# Minibinder designs against a YbjN domain-containing protein

The target was a YbjN domain-containing protein from Cyanobacteriota.

Target sequence: MNASPQDTSSTPSIFQTITFFFKEYDLSFLEIEKDKALSLGFEGKNGEYNGLAIAREEENQMVFYSICPVKTPESKRLTIAEFITKANYGLIIGNFELDFKDGEIRYKTSIDVENEKLTSALIKQLVFTNVAMMDKYLPGILSVIYGNASPDEAISQVED

Starting binder sequence: ELTVDEVIELLAIYIEKKYGVEVDYENLKEAYEDLVEEGYESILADIIRRVKKYLETGDIEYLR

Here is the predicted structure of the unmutated complex.
């Protein structure tokens, strides 16, 4: 007798696991891509951030992005690239990225669980460490774009 | 209606009040002009609307 071979819903997907985590933490979210991507808002000390949680089911990966609330104007992209390169050097969990095409700055955390279980503790680390790092560095980003700080000055302001 | 200088003045108020960052006028003006040229007018218009509401009401929540 073949039990239903399609009873695969008893094993939670990466996407479902992420969804359960956000519900457990009372975080409001929007599914922006079916069974794949969730959008959230986060409030930090220094600003507010859009968060994107992405399930890569076939790769057994979770990716989380926090999005900087300001775009980098074209004239500042090389200067911001210097700033984020200096910030990234030495960071343990995650890194900043700059899209040179549209000026978006984001912080990326990710994990590959392979055949292991994605746990709430792992998701907590990916999400909240991410937002905390973006929030820590946002004043430096703003000082470079809108103020008159050099990348070195801005790094010193946020790391010291 | 608004001149460029008036827009920059409003944006400076927004950035300084919301983020606590000291703004350089010439850098902000250059950033504004770049962002307009890149097609980000809707984001900038929302910021201007928020600042006007803040100035009208005194309510800092319009900047959050």
């Amino acid at each position: 007798m073949n039990a239903s071979p399609q009873d695969t819903s008893s094993t939670p997907s990466i996407f479902q696991t992420i969804t359960f985590f956000f519900k457990e933490y009372d975080l409001s979210f929007l599914e922006i891509e079916k069974d794949k991507a969730l959008s959230l808002g986060f409030e930090g000390k220094n600003g507010e951030y859009n968060g994107l949680a992405i399930a890569r089911e076939e790769e057994n990966q979770m990716v989380f992005y926090s999005i900087c609330p300001v775009k980098t104007p074209e004239s500042k992209r090389l200067t911001i690239a210097e700033f984020i390169t200096k910030a990234n050097y030495g960071l343990i969990i995650g890194n900043f990225e700059l899209d040179f095409k549209d000026g978006e700055i984001r912080y990326k955390t990710s994990i590959d669980v392979e055949n292991e279980k994605l746990t709430s503790a792992l998701i907590k680390q990916l999400v909240f460490t991410n937002v905390a790092m973006m929030d820590k560095y946002l004043p430096g980003i703003l000082s470079v774009i809108y103020g008159n700080a050099s990348p070195d000055e801005a790094i010193s302001q946020v790391e010291d | 209606e608004l001149t460029v200088d008036e827009v920059i003045e409003l944006l400076a108020i927004y950035i300084e009040k919301k983020y606590g960052v000291e703004v350089d006028y010439e850098n902000l003006k250059e950033a504004y002009e770049d962002l307009v040229e890149e097609g980000y007018e809707s984001i900038l218009a929302d910021i201007i609307r928020r600042v006007k509401k803040y100035l009208e009401t005194g309510d800092i929540e319009y900047l959050r």

Every structure and binding outcome here came from prediction, and nothing was measured.

## Binder contacts from target P73 to Y146

The first design, V21A+V23A+L28M+D34I, ranked far worse than the starting binder, which remained the parent sequence. In the parent, binder V21 rested against target L142 and binder L28 against target Y146, while V23 only grazed the target. Binder D34, on helix 2, lay against target P73 and hydrogen-bonded to both the backbone and side chain of S75. An isoleucine side chain cannot make those bonds, and alanine offers less hydrophobic surface than valine. Either could have mattered, but the model found no reliable placement for the variant.

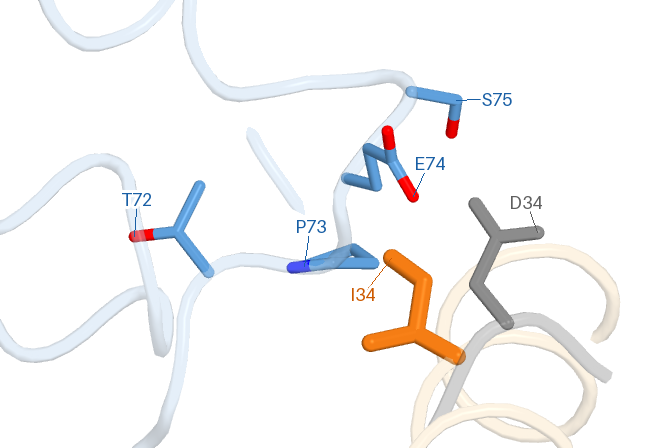
D34I is shown near target P73 and S75, with the old side chain in gray, the new one in orange and target residues in blue. In every panel, a dashed line is a polar contact in that particular model; the text goes by what most predictions agree on, which may be fewer bonds.

With Y19L+V23G+L28T+E38D, predicted affinity was far lower. Binder Y19, on helix 1, had covered target L138 and L142, and binder E38 had reached the backbone of target E74 and formed a salt bridge with R77. All four replacements were smaller, so they may have thinned the hydrophobic contact and pulled the acid out of reach. No dependable complex emerged to separate these effects.

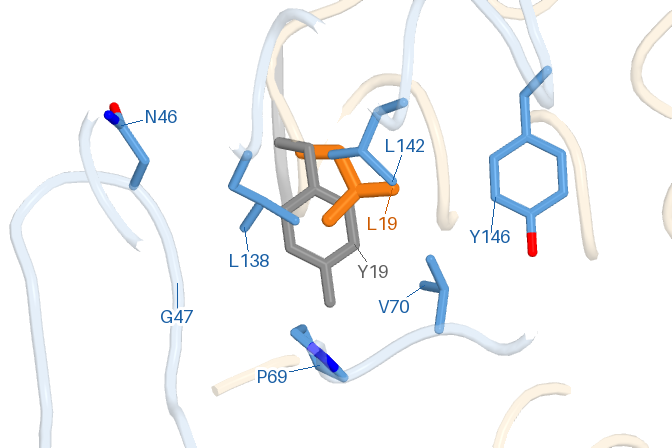
Y19L is shown with target P69, L138, L142 and Y146.

I15K+D34H made binding far less likely, by the model. Binder I15 had leaned on the ring of target Y146, where lysine would bring a charge into a hydrophobic contact. Histidine at binder position 34 would change the shape and charge of the group facing target S75. Both were plausible costs, though the variant's position on the target was uncertain.

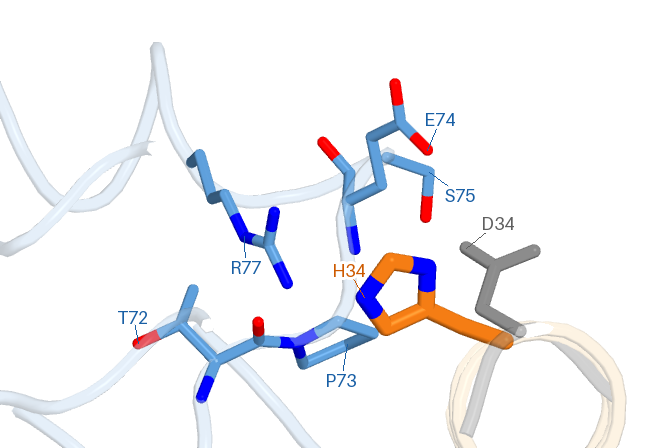
D34H is shown near target P73, S75 and R77.

## Binder helices 2 and 3 and the loop before them

K53E ranked about the same as the parent sequence and was not kept. Neither lysine nor glutamate at this helix 3 position made a lasting target contact, which probably explained why reversing the charge mattered so little.

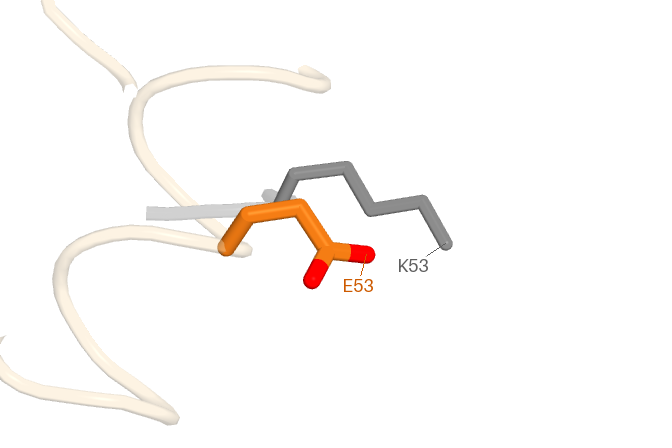
K53E is shown with no target residue close enough to draw.

For N27Y, predicted affinity fell far below that of the parent sequence. Binder N27, on helix 2, had hydrogen-bonded to the backbone of target G147, and the tyrosine variant could not be placed with confidence. As the only substitution, it carried the whole loss. The likely lesson was that a compact amide suited this stretch of target backbone much better than a bulky ring.

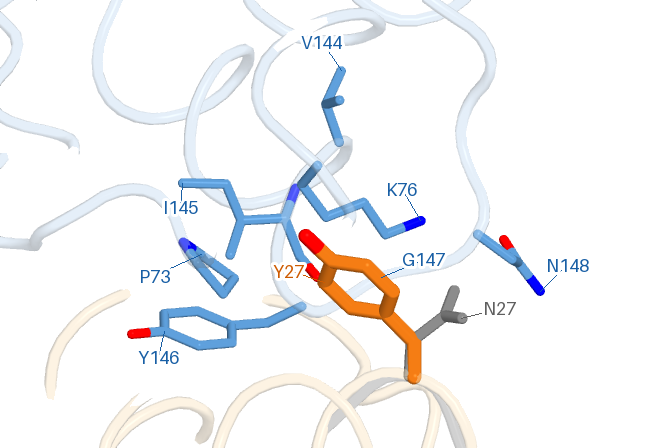
N27Y is shown with target K76, I145, Y146 and G147.

A31Y ranked worse. Binder A31 had sat against target P73 and Y146, and with tyrosine there the model gave no trustworthy binding arrangement. The space between the two target rings was probably too tight for another ring.

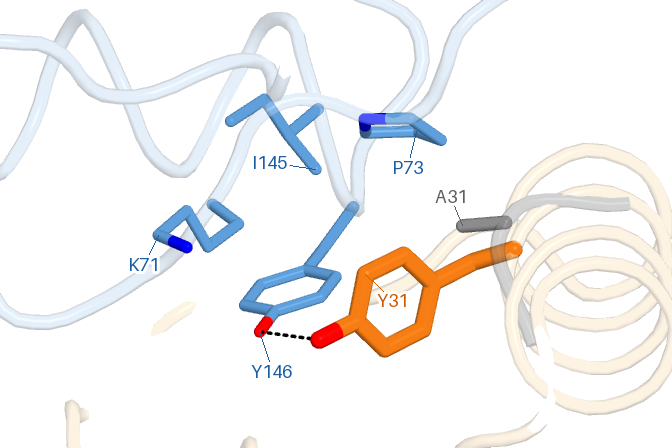
A31Y is shown with target P73, I145 and Y146.

V21Y+D24Q was far less likely to bind, by the model. Both positions lay in the binder loop between helices 1 and 2. V21 had touched target L142, while D24 had made a backbone-to-backbone hydrogen bond with target Y146 and lain along G147 and N148. Glutamine has the same backbone groups, so any harm from it would presumably have come through fit or loop shape. Tyrosine may also have crowded the loop, but no clear pose was available to check.

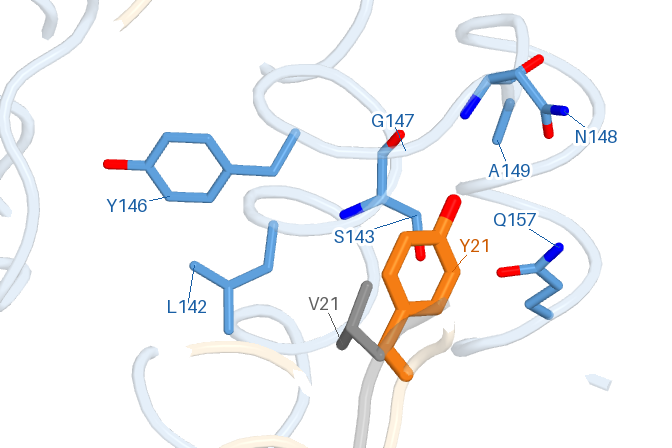
V21Y is shown near target L142, S143 and Y146.

Predicted affinity was higher with E22K+L35Y, which became the parent sequence. Binder position 22, in the loop, only brushed the target before and after. On helix 2, L35 had touched target P73, whereas Y35 held no consistent contact.

The binder shifted as a whole. Its Y19 gained contact with target N46, including a hydrogen bond to that residue's backbone, and its D24 gained a hydrogen bond to target N148. In exchange, binder K18 lost its salt bridge to target E48, Y19 left target L138, and A31 left target P73. The substituted residues' own contacts did not explain the gain, and neither could be credited alone.

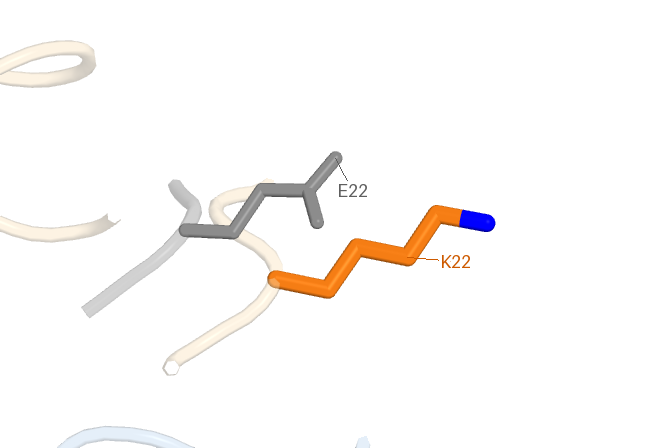
E22K is shown with no target residue near enough to appear.

## Binder contacts around target P69, L142 and Y146

K18W+V21Q+D24I+A31W ranked far worse than the new parent sequence. Binder K18 had been only at the fringe of the interface, but V21 had met target L142 and S143, D24 had hydrogen-bonded to target Y146 and N148, and A31 had touched target Y146. The design made a hydrophobic contact polar, removed the loop's acidic side chain and put a large ring at position 31. Any of these might have contributed, and the pose was unresolved.

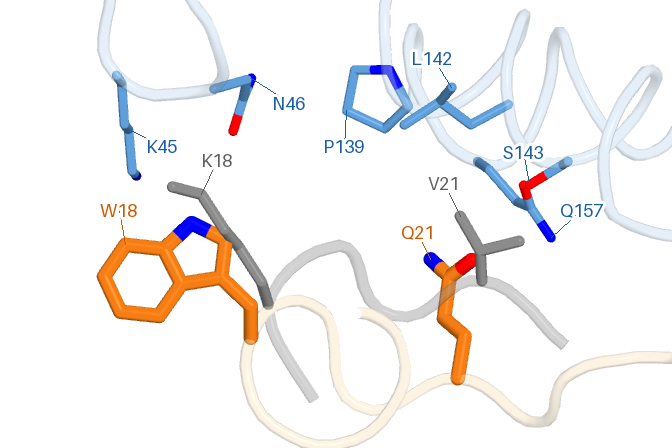
V21Q and K18W are shown near target K45, N46, L142 and S143.

D24T+I43M lowered predicted affinity. Binder T24 kept the backbone bond to target Y146 but lost contact with G147 and N148, including the hydrogen bond to N148. On binder helix 3, M43 kept the backbone bond to target P69 and the contacts with P69 and L142 that I43 had made, but traded Y146 for V70.

Elsewhere, binder L44 also came away from target Y146, and binder Y19 lost its bond to target N46. New contacts from binder V23 to target Y146 and from binder E30 to target S75 apparently did not compensate.

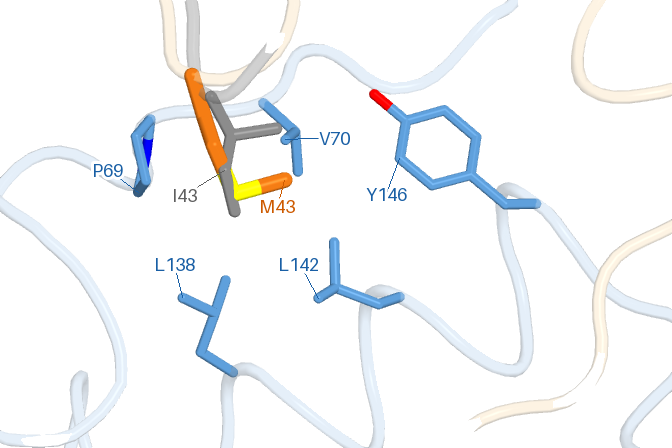
I43M is shown with target P69, V70, L142 and Y146.

A31V ranked far better and was carried forward as the parent sequence. Where alanine had touched only target Y146, valine reached P73, K76 and Y146. Its two extra methyl groups probably filled a small hollow that alanine left partly empty and that tyrosine, in the starting binder, had overfilled.

The binder moved again. Its K18 recovered the salt bridge with target E48, its Y19 returned to target L138, and its N27 gained a hydrogen bond to target K76. Binder Y19 gave up target N46, and binder V21 gave up target S143.

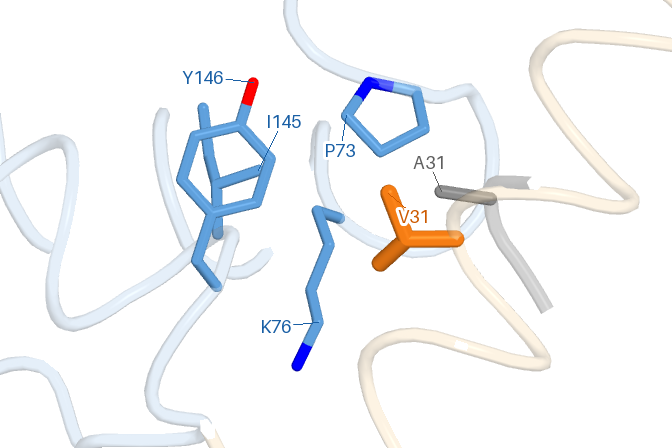
A31V is shown with target P73, K76, I145 and Y146.

## The binder's N-terminus and helices 1 and 3

E1G+V7H+L10Y+K52I was more likely to bind, by the model, and became the parent sequence. None of these positions, at the N-terminus and on helices 1 and 3, held a steady target contact before or after. However, binder Y35 now lay against target Y146 and hydrogen-bonded to it. The substitutions may have adjusted how the binder's helices sat together, but this was an inference and no single one could be credited.

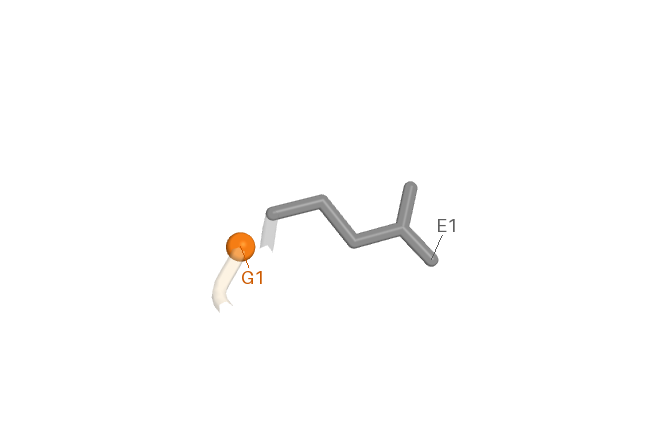
E1G is shown without any target residue in drawing range.

Predicted affinity dropped with Y19F. Binder Y19 had contacted target L138 and L142, whereas phenylalanine kept L142, left L138 and met P69 and V70. Tyrosine made no hydrogen bond to the target in this parent, so a lost bond did not explain the result. Its hydroxyl may instead have helped orient the ring toward L138.

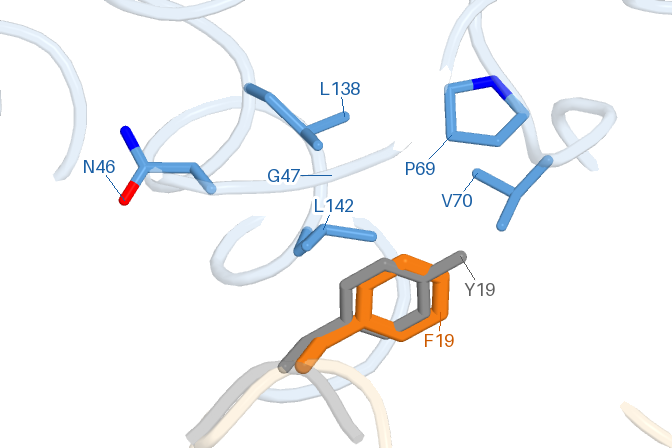
Y19F is shown with target P69, V70, L138 and L142.

## Polar contacts around target E48, S75 and N148

I15M+V23F+D34Y+R64D ranked far worse, and its placement was unreliable. Binder R64, at the C-terminus, had formed salt bridges with target E43 and E48, which aspartate would be expected to repel. The design also replaced the S75 partner, binder D34, with a large ring, and altered binder I15 and V23 beside target Y146. The charge reversal was a reasonable suspect, but it was never isolated.

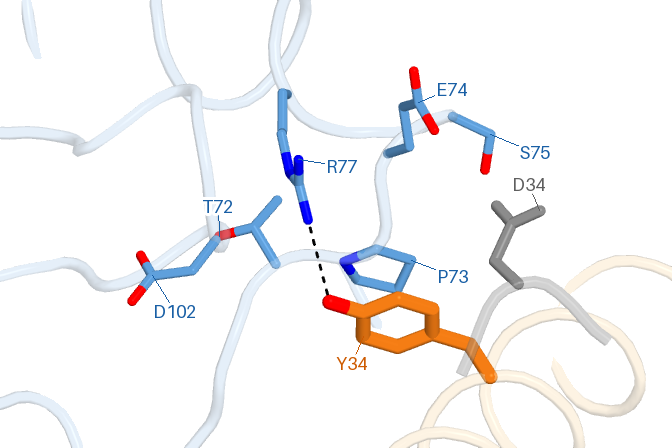
D34Y is shown near target P73, S75, R77 and D102.

By the model, D24E+D34L+E38K+Y40F was less likely to bind. Binder E24 kept the loop's contacts and added a hydrogen bond to target N148. Binder L34 lost target P73 and S75 and met K71 instead. Binder K38 lost the bond to target E74 and the salt bridge to R77, which it would tend to repel. Binder F40 stayed against target K71 but lacked the hydroxyl with which Y40 had bonded to the backbone of D102.

Binder N27 also exchanged its bonds to target K76 and I145 for one to G147. Together, the polar losses probably outweighed the gains.

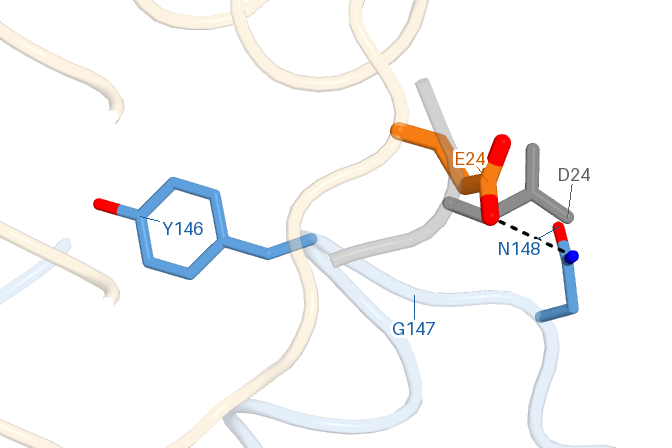
D24E is shown with target Y146, G147 and N148.

I15F+N27E gave far lower predicted affinity and no convincing pose. Binder N27 had hydrogen-bonded to target K76 and the backbone of I145 while touching N148. Glutamate might pair with lysine, but its charged side chain cannot donate a hydrogen bond to a backbone carbonyl. Phenylalanine at binder position 15 could equally have crowded target Y146.

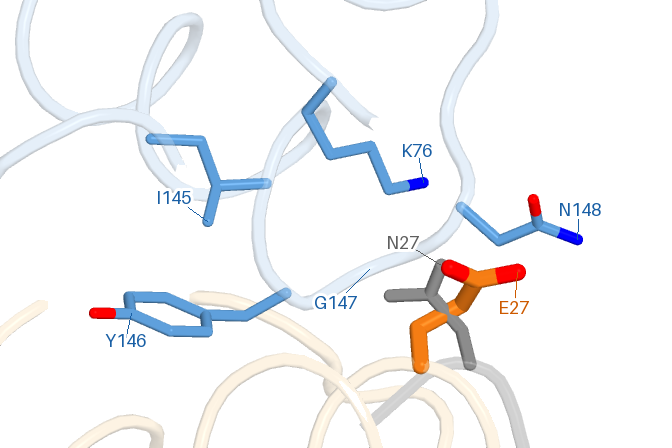
N27E is shown with target K76, I145, Y146 and N148.

## The whole interface

The best design carried E1G+V7H+L10Y+E22K+A31V+L35Y+K52I. It ranked far better than the starting binder, and its interface was predicted with confidence.

Final binder sequence: GLTVDEHIEYLAIYIEKKYGVKVDYENLKEVYEDYVEEGYESILADIIRRVIKYLETGDIEYLR

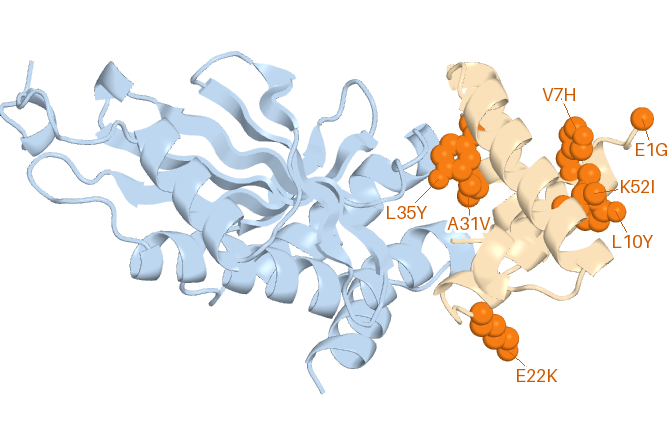
The final complex is shown with the target in pale blue, the binder in pale orange and side chains that differ from the start as orange spheres.

The predictions favored a close hydrophobic fit around target Y146, supplied by binder I15, L28, V31 and Y35, with V31 and Y35 also meeting target P73. Binder Y19 and V21 extended this surface over target L142, and Y19 reached L138. Single substitutions gave the firmest guidance: valine at binder position 31, tyrosine over phenylalanine at 19, and asparagine over tyrosine at 27.

Around that core, the predictions favored polar groups matched to the target. Binder D24 and N27 served the target stretch from I145 to N148, with N27 also bonding to K76. The acids D34 and E38 faced target S75 and R77, the Y40 hydroxyl met the backbone of target D102, and the basic K18 and R64 faced target E48, with R64 also reaching E43. Apart from N27, these preferences rested on contacts and combined substitutions, so they were less certain.

The predictions argued against large rings at binder positions 27 and 31 and, more tentatively, against a charge at 15, loss of the acid at 34, or charge reversal at 38 or 64.